Client: What surface does this minibinder cover on its target, a BrnT family toxin from Pseudomonadota?

The target sequence is: MKFEWDEDKSVRNARKRGLPFEFAVPMFDGPCLEVSDDRQDYGETRIKALGVVSGRVLVCVYTWRGGNRRIISLRKANRKEADEYDRTFPG

The starting binder is: QREVYFLGMKFELDENGNPLQDISELIDYVKPYIEIFKKYVKYFEDEEAAKKLIEAFEEALKKQ

Predicted starting complex, target first:
Amino acid sequence: MKFEWDEDKSVRNARKRGLPFEFAVPMFDGPCLEVSDDRQDYGETRIKALGVVSGRVLVCVYTWRGGNRRIISLRKANRKEADEYDRTFPG
Amino acid sequence: QREVYFLGMKFELDENGNPLQDISELIDYVKPYIEIFKKYVKYFEDEEAAKKLIEAFEEALKKQ
Repeated sequence: MKFEWDEDKSVRNARKRGLPFEFAVPMFDGPCLEVSDDRQDYGETRIKALGVVSGRVLVCVYTWRGGNRRIISLRKANRKEADEYDRTFPG
Repeated sequence: QREVYFLGMKFELDENGNPLQDISELIDYVKPYIEIFKKYVKYFEDEEAAKKLIEAFEEALKKQ
């Protein structure tokens, strides 16, 4: 399984949030809560994934490009999202 | 005050680049990502503050 992203977007995200997209990669080695949104693009489904990196719940939006996850955005989960994650994966 | 975001967290530093918060409790959480973050330091508006934050984490790692 491989990842890809727009490096300029990753740089901007690193500068603004301290979250270069590379930080999302290990999130997918643990349990993720994923929700699909088929309305985003007629040929492309975006997936919103909640997972843990370094003890924090993050939200990664990605799409499938062949067998690769293409990362579109990465941010901290808000309180409701973190609570939902913790209810789904207690522990 | 100077500020740097790392792992989605805001770190504030004084004018000399010393973190204003105790970072020692965060060391285990940040350890896997320090080398990755270093690749992005040159893109920060306050590059010198970002470098100082990394130095502070690296120094704290040596004291473990």

Consultant: It covers a largely helical face, where the target's nonpolar Val11, Ala14, Pro20, Phe23, Pro26 and Val53 lie among charged residues such as Arg15, Arg17 and Glu22. The binder meets it mainly with its first helix and two strands, whose connecting loop makes backbone hydrogen bonds to target Arg17 and Gly18. All structures and binding effects here come from computation, not measurement.

Client: What does the binder mutation G8F do?

Consultant: Computed binding goes down. Binder Gly8, in that loop, hydrogen-bonds to the backbone of target Arg17, and the mutant has no reliable placement. The turn may need a backbone shape that glycine adopts more easily.

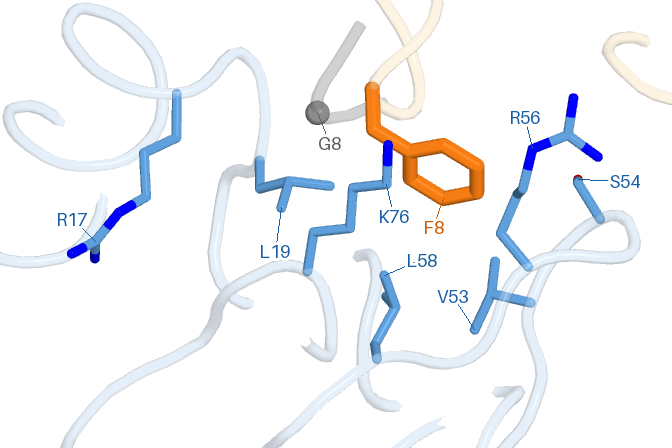
G8F, with the old residue gray, the new orange, and target residues including Arg17, Leu19 and Arg56 blue. Each close-up shows one of several predicted models, with close polar atoms joined by dashes; the text follows the consensus of the predictions, so the two can differ.

Client: And Y5K with F37E?

Consultant: The ranking is essentially unchanged, so the parent sequence stays. On the first strand, Lys5 keeps tyrosine's contact with target Arg17 and adds a hydrogen bond to the Lys16 backbone. In the helix, Glu37 largely loses phenylalanine's contact with target Phe23. Gains and losses, including others elsewhere, may cancel.

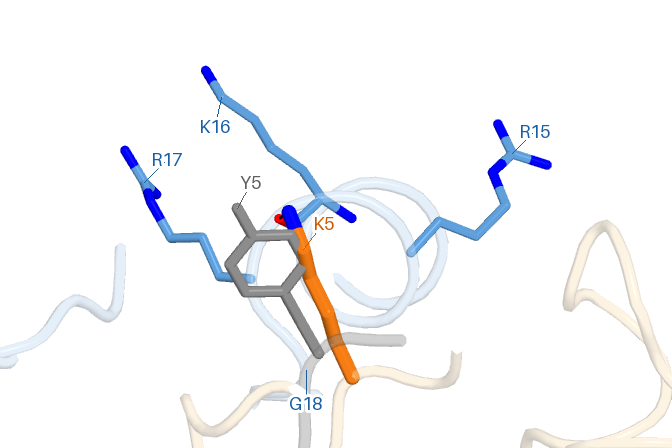
Y5K beside target Lys16 and Arg17.

Client: How does Y40L fare?

Consultant: It ranks lower. Tyr40 reaches from the binder helix across target Val11, Ala14 and Pro20, and with leucine the docking becomes uncertain. A smaller side chain probably covers that patch less well.

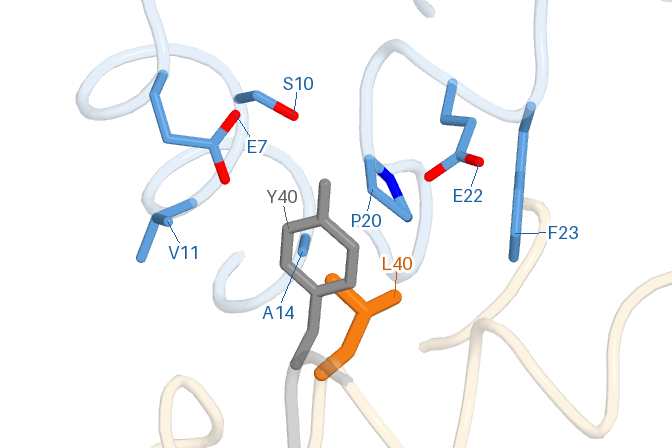
Y40L overlaid on the parent pose, near target Val11, Ala14 and Pro20.

Client: What about Y33K and Y43S?

Consultant: Computed binding drops sharply, leaving no dependable pose. Binder Tyr33 rests on target Phe23, Pro26 and Val53, and binder Tyr43 on Val11. Polar replacements plausibly suit these nonpolar surfaces poorly, though their effects cannot be separated.

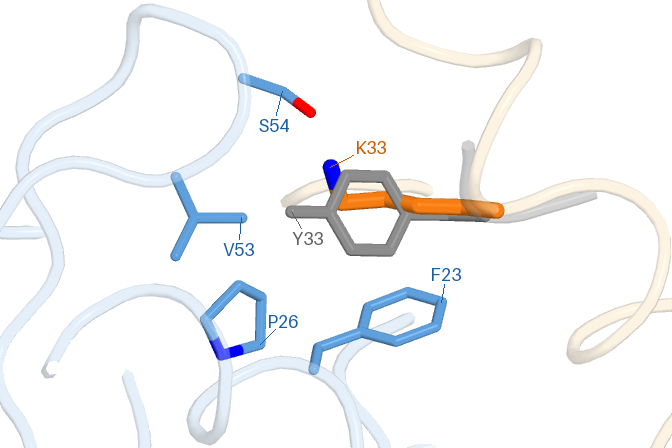
Y33K overlaid on the parent pose, near target Phe23, Pro26 and Val53.

Client: And Y40P?

Consultant: It is inferior by the score, with no clear docking. Proline removes the ring covering target Val11, Ala14 and Pro20, and may also distort the binder helix.

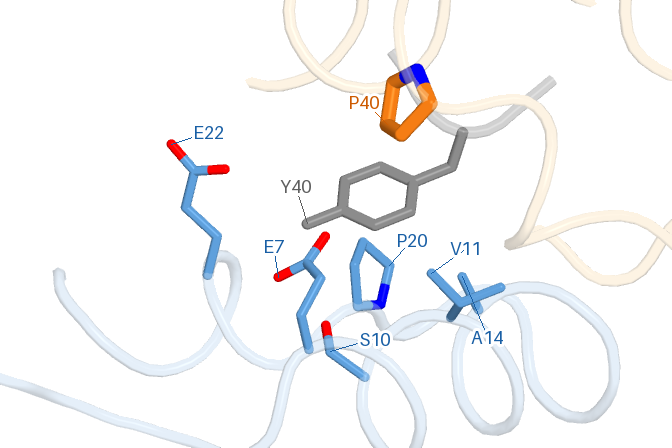
Y40P overlaid on the parent pose, beside target Val11, Ala14 and Pro20.

Client: What happens with Y5R and Y40R?

Consultant: This mutant ranks far lower and cannot be placed reliably. The tyrosines contact target Arg17 and the Val11 patch, respectively. Arginine could face charge repulsion at the first site and fit poorly against the nonpolar second.

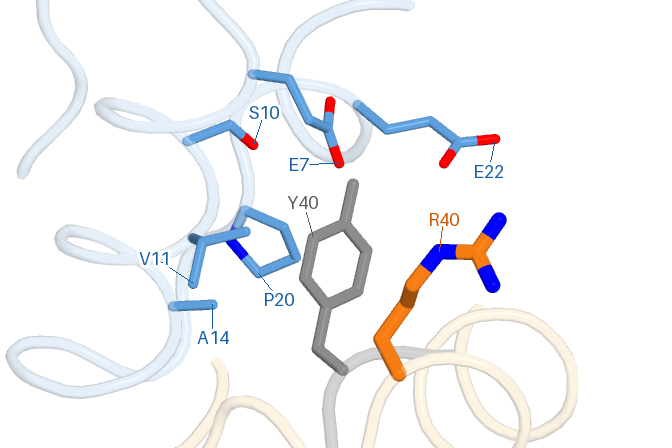
Y40R overlaid on the parent pose, near target Glu7, Val11 and Pro20.

Client: What does Y33F do?

Consultant: Computed binding goes up greatly, and this becomes the parent sequence. Phe33 keeps tyrosine's contacts with target Phe23, Pro26 and Val53, while binder Phe37 gains one with target Gly18. Only a hydroxyl is removed, which suggests that burying this polar group is costly here.

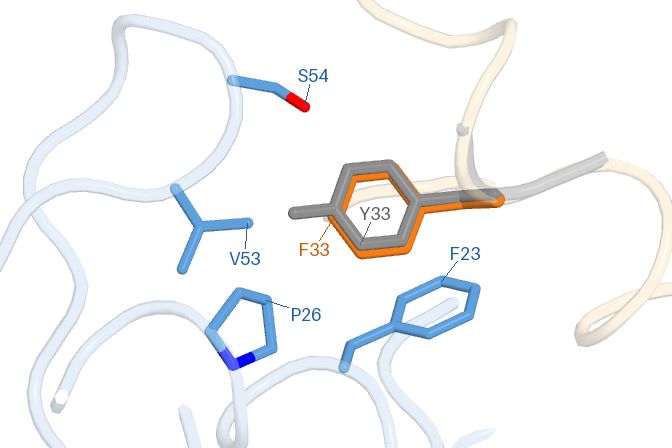
Y33F among target Phe23, Pro26 and Val53.

Client: How about F6L with Y43L?

Consultant: The pair is much inferior to the new parent sequence by the score. Binder Phe6, on the first strand, lies against target Phe23, whereas Leu6 only grazes Arg17 and Gly18. Leu43 retains contact with target Val11 and adds a backbone hydrogen bond to Arg15. Lost aromatic packing may outweigh that addition.

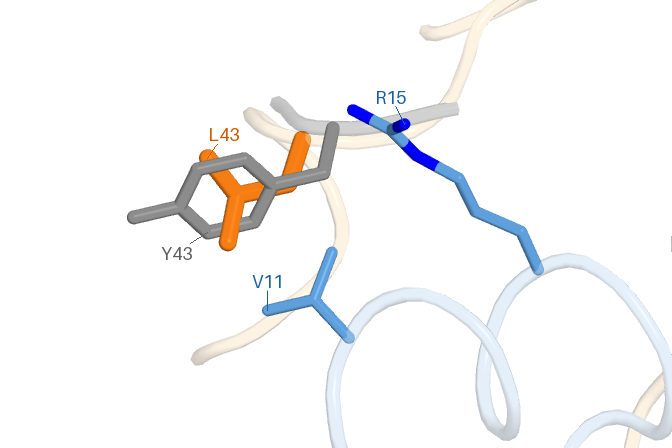
Y43L beside target Val11 and Arg15.

Client: And F6D with L26M?

Consultant: Computed binding falls steeply. Asp6 hardly reaches target Phe23, and binder Phe44 loses target Ala14 and Arg15. Helix position 26 makes no consistent contact either way, so the charge replacing a ring is the likelier cause.

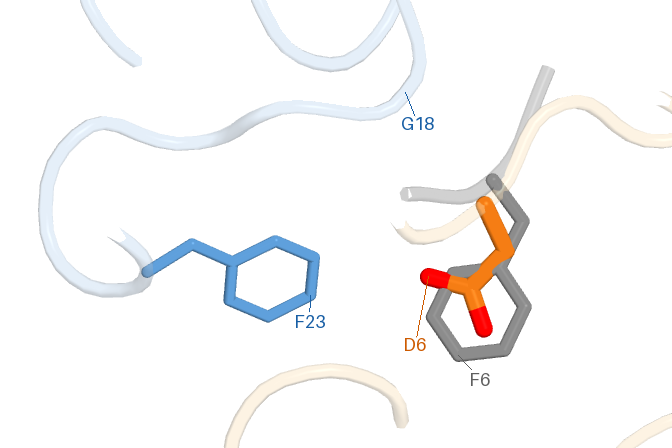
F6D near target Gly18 and Phe23.

Client: What comes of F33Y and I36L?

Consultant: The mutant ranks far lower, with its docking unresolved. The hydroxyl's return presumably undoes the earlier gain. Yet the starting binder docks with Tyr33, so reshaping binder Ile36, which contacts target Glu22 and Phe23, probably hurts too.

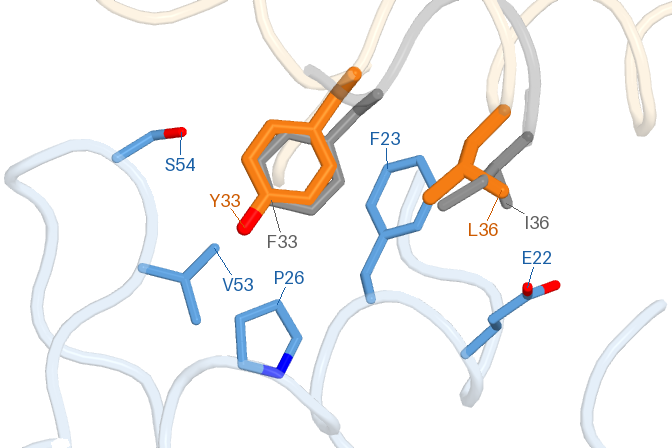
F33Y and I36L near target Glu22, Phe23 and Pro26.

Client: And Y5F plus F6L?

Consultant: Computed binding goes down substantially. Phe5 still meets target Arg17, and Leu6 still meets Phe23. Binder Phe44 loses target Arg15, but the contacts do not readily explain so large a drop.

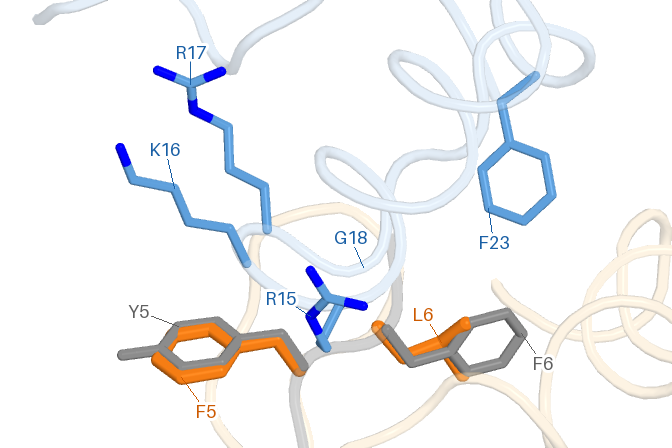
Y5F and F6L beside target Arg17, Gly18 and Phe23.

Client: How do Y5H and F37R fare?

Consultant: They rank much lower, without a trustworthy pose. Histidine offers target Arg17 a smaller ring, and arginine puts a charge where binder Phe37 meets target Gly18 and Phe23. Either could contribute.

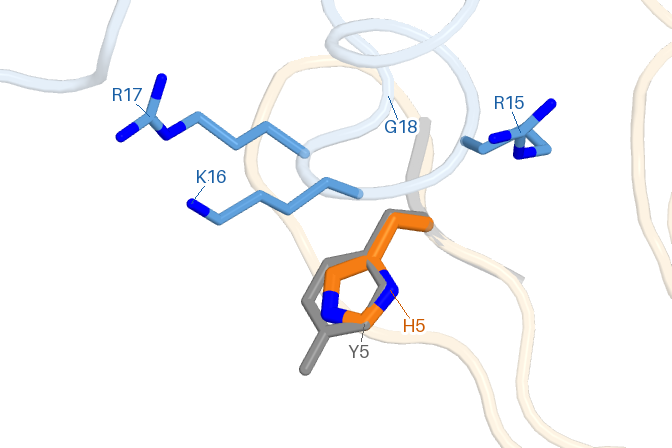
Y5H near target Lys16 and Arg17.

Client: What about F6Q and M9Q?

Consultant: By the score, this mutant is far inferior. The binder's strands set Phe6 against target Phe23 and Met9 against Arg56. With glutamines, no placement is convincing, perhaps because polar amides replace that packing poorly.

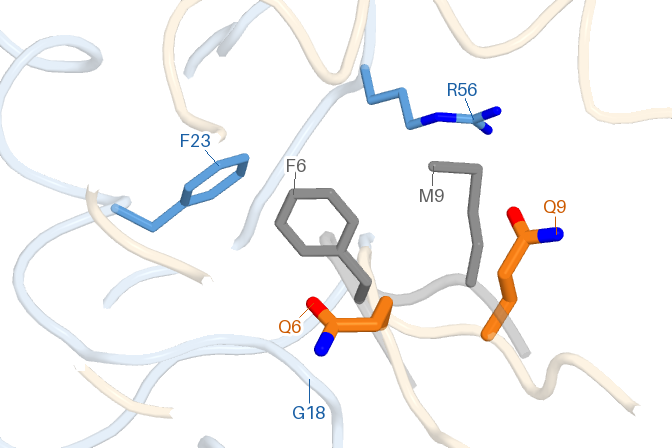
F6Q and M9Q with target Gly18, Phe23 and Arg56.

Client: And F33I with I36M?

Consultant: Computed binding goes down. Ile33 keeps target Phe23 but loses Pro26 and Val53, while Met36 preserves isoleucine's contacts. Neighboring binder contacts also shift, with Phe37 leaving target Gly18 and Phe23. Position 33 seems to need a ring's reach as well as nonpolar character.

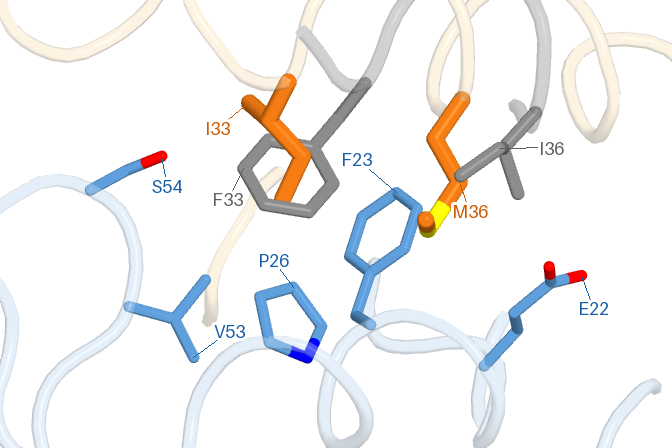
F33I and I36M beside target Glu22, Phe23, Pro26 and Val53.

Client: What do K39H and E45Y do?

Consultant: The mutant ranks far lower, and its pose is uncertain. Binder Lys39 forms a salt bridge from the helix to target Glu22, which the shorter, mostly neutral histidine is unlikely to preserve. Binder Glu45, in a loop, only brushes target Arg15, though its replacement may matter too.

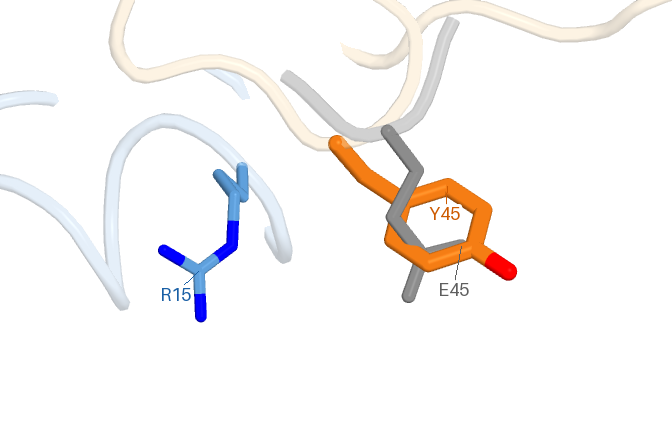
E45Y overlaid on the parent pose, beside target Arg15.

Client: How about I36M and K39Y?

Consultant: Computed binding drops heavily, with no settled docking. Tyrosine cannot form lysine's salt bridge to target Glu22. Methionine replaces isoleucine beside target Glu22 and Phe23, so the loss may not be from charge alone.

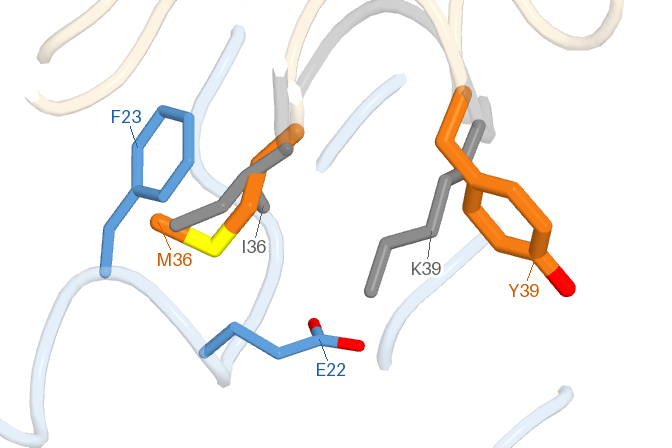
I36M and K39Y near target Glu22 and Phe23.

Client: And F6L with Y29G?

Consultant: This mutant ranks higher and becomes the parent sequence. Leu6 maintains contact with target Phe23. In the helix, Gly29 gives up tyrosine's packing against target Ser54 but keeps the backbone hydrogen bond to it. Removing bulk may let the binder settle better, but neither mutation is isolated, and F6L also appears in pairs that rank far lower.

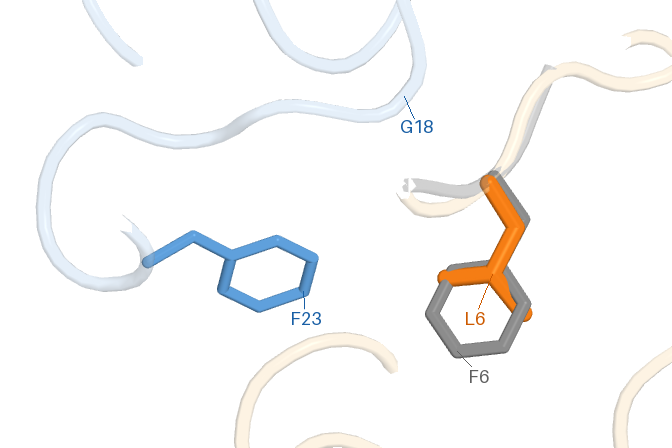
F6L beside target Gly18 and Phe23.

Client: What about L26W and F44M?

Consultant: Computed binding goes up, and both are carried forward. Trp26, like leucine in the parent sequence, only skims target Arg56. In the loop after the helix, Met44 retains phenylalanine's contacts with target Ala14 and Arg15, while binder Tyr43 gains a backbone hydrogen bond to Arg15. Flexible methionine might permit that adjustment, though either mutation could be responsible.

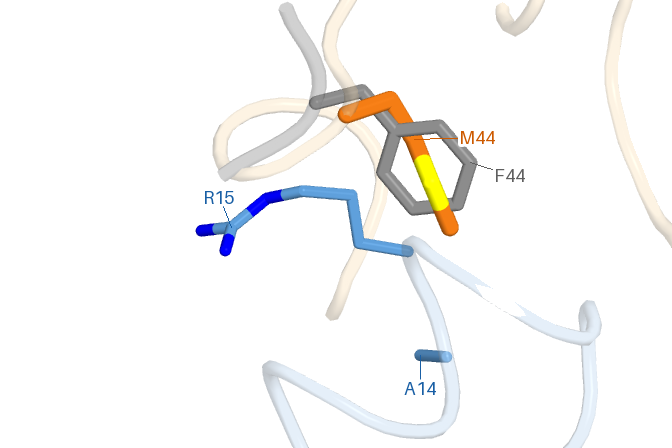
F44M against target Ala14 and Arg15.

Client: Which design is best overall?

Consultant: The one carrying F6L, L26W, Y29G, Y33F and F44M, which ranks far above the start and has a confidently predicted interface. Its sequence is: QREVYLLGMKFELDENGNPLQDISEWIDGVKPFIEIFKKYVKYMEDEEAAKKLIEAFEEALKKQ

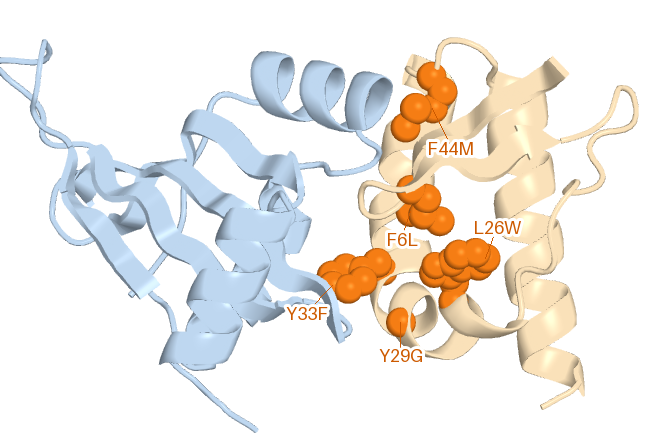
The whole complex, with the target pale blue, the binder pale orange, and side chains changed from the start as orange spheres.

Client: So what does this target want from a binder?

Consultant: The predictions favor nonpolar coverage of target Phe23 by binder Leu6, Leu7, Phe33, Ile36 and Phe37. The clearest preference is phenylalanine at 33, reaching target Pro26 and Val53 without a hydroxyl. They also favor tyrosine at 40, which in the best design covers target Val11, Ala14 and Pro20 and hydrogen-bonds to Glu7 and Ser10.

Around that core, they favor glycine at 8 in the backbone-bonded loop and lysine at 39 opposite target Glu22. Binder Leu6 with Gly29, and Trp26 with Met44, are supported only as pairs. The predictions argue against bulk at 8, replacing Tyr40, and, with less certainty because other mutations accompany them, polar side chains at 6 or 33 and losing the positive charge at 39.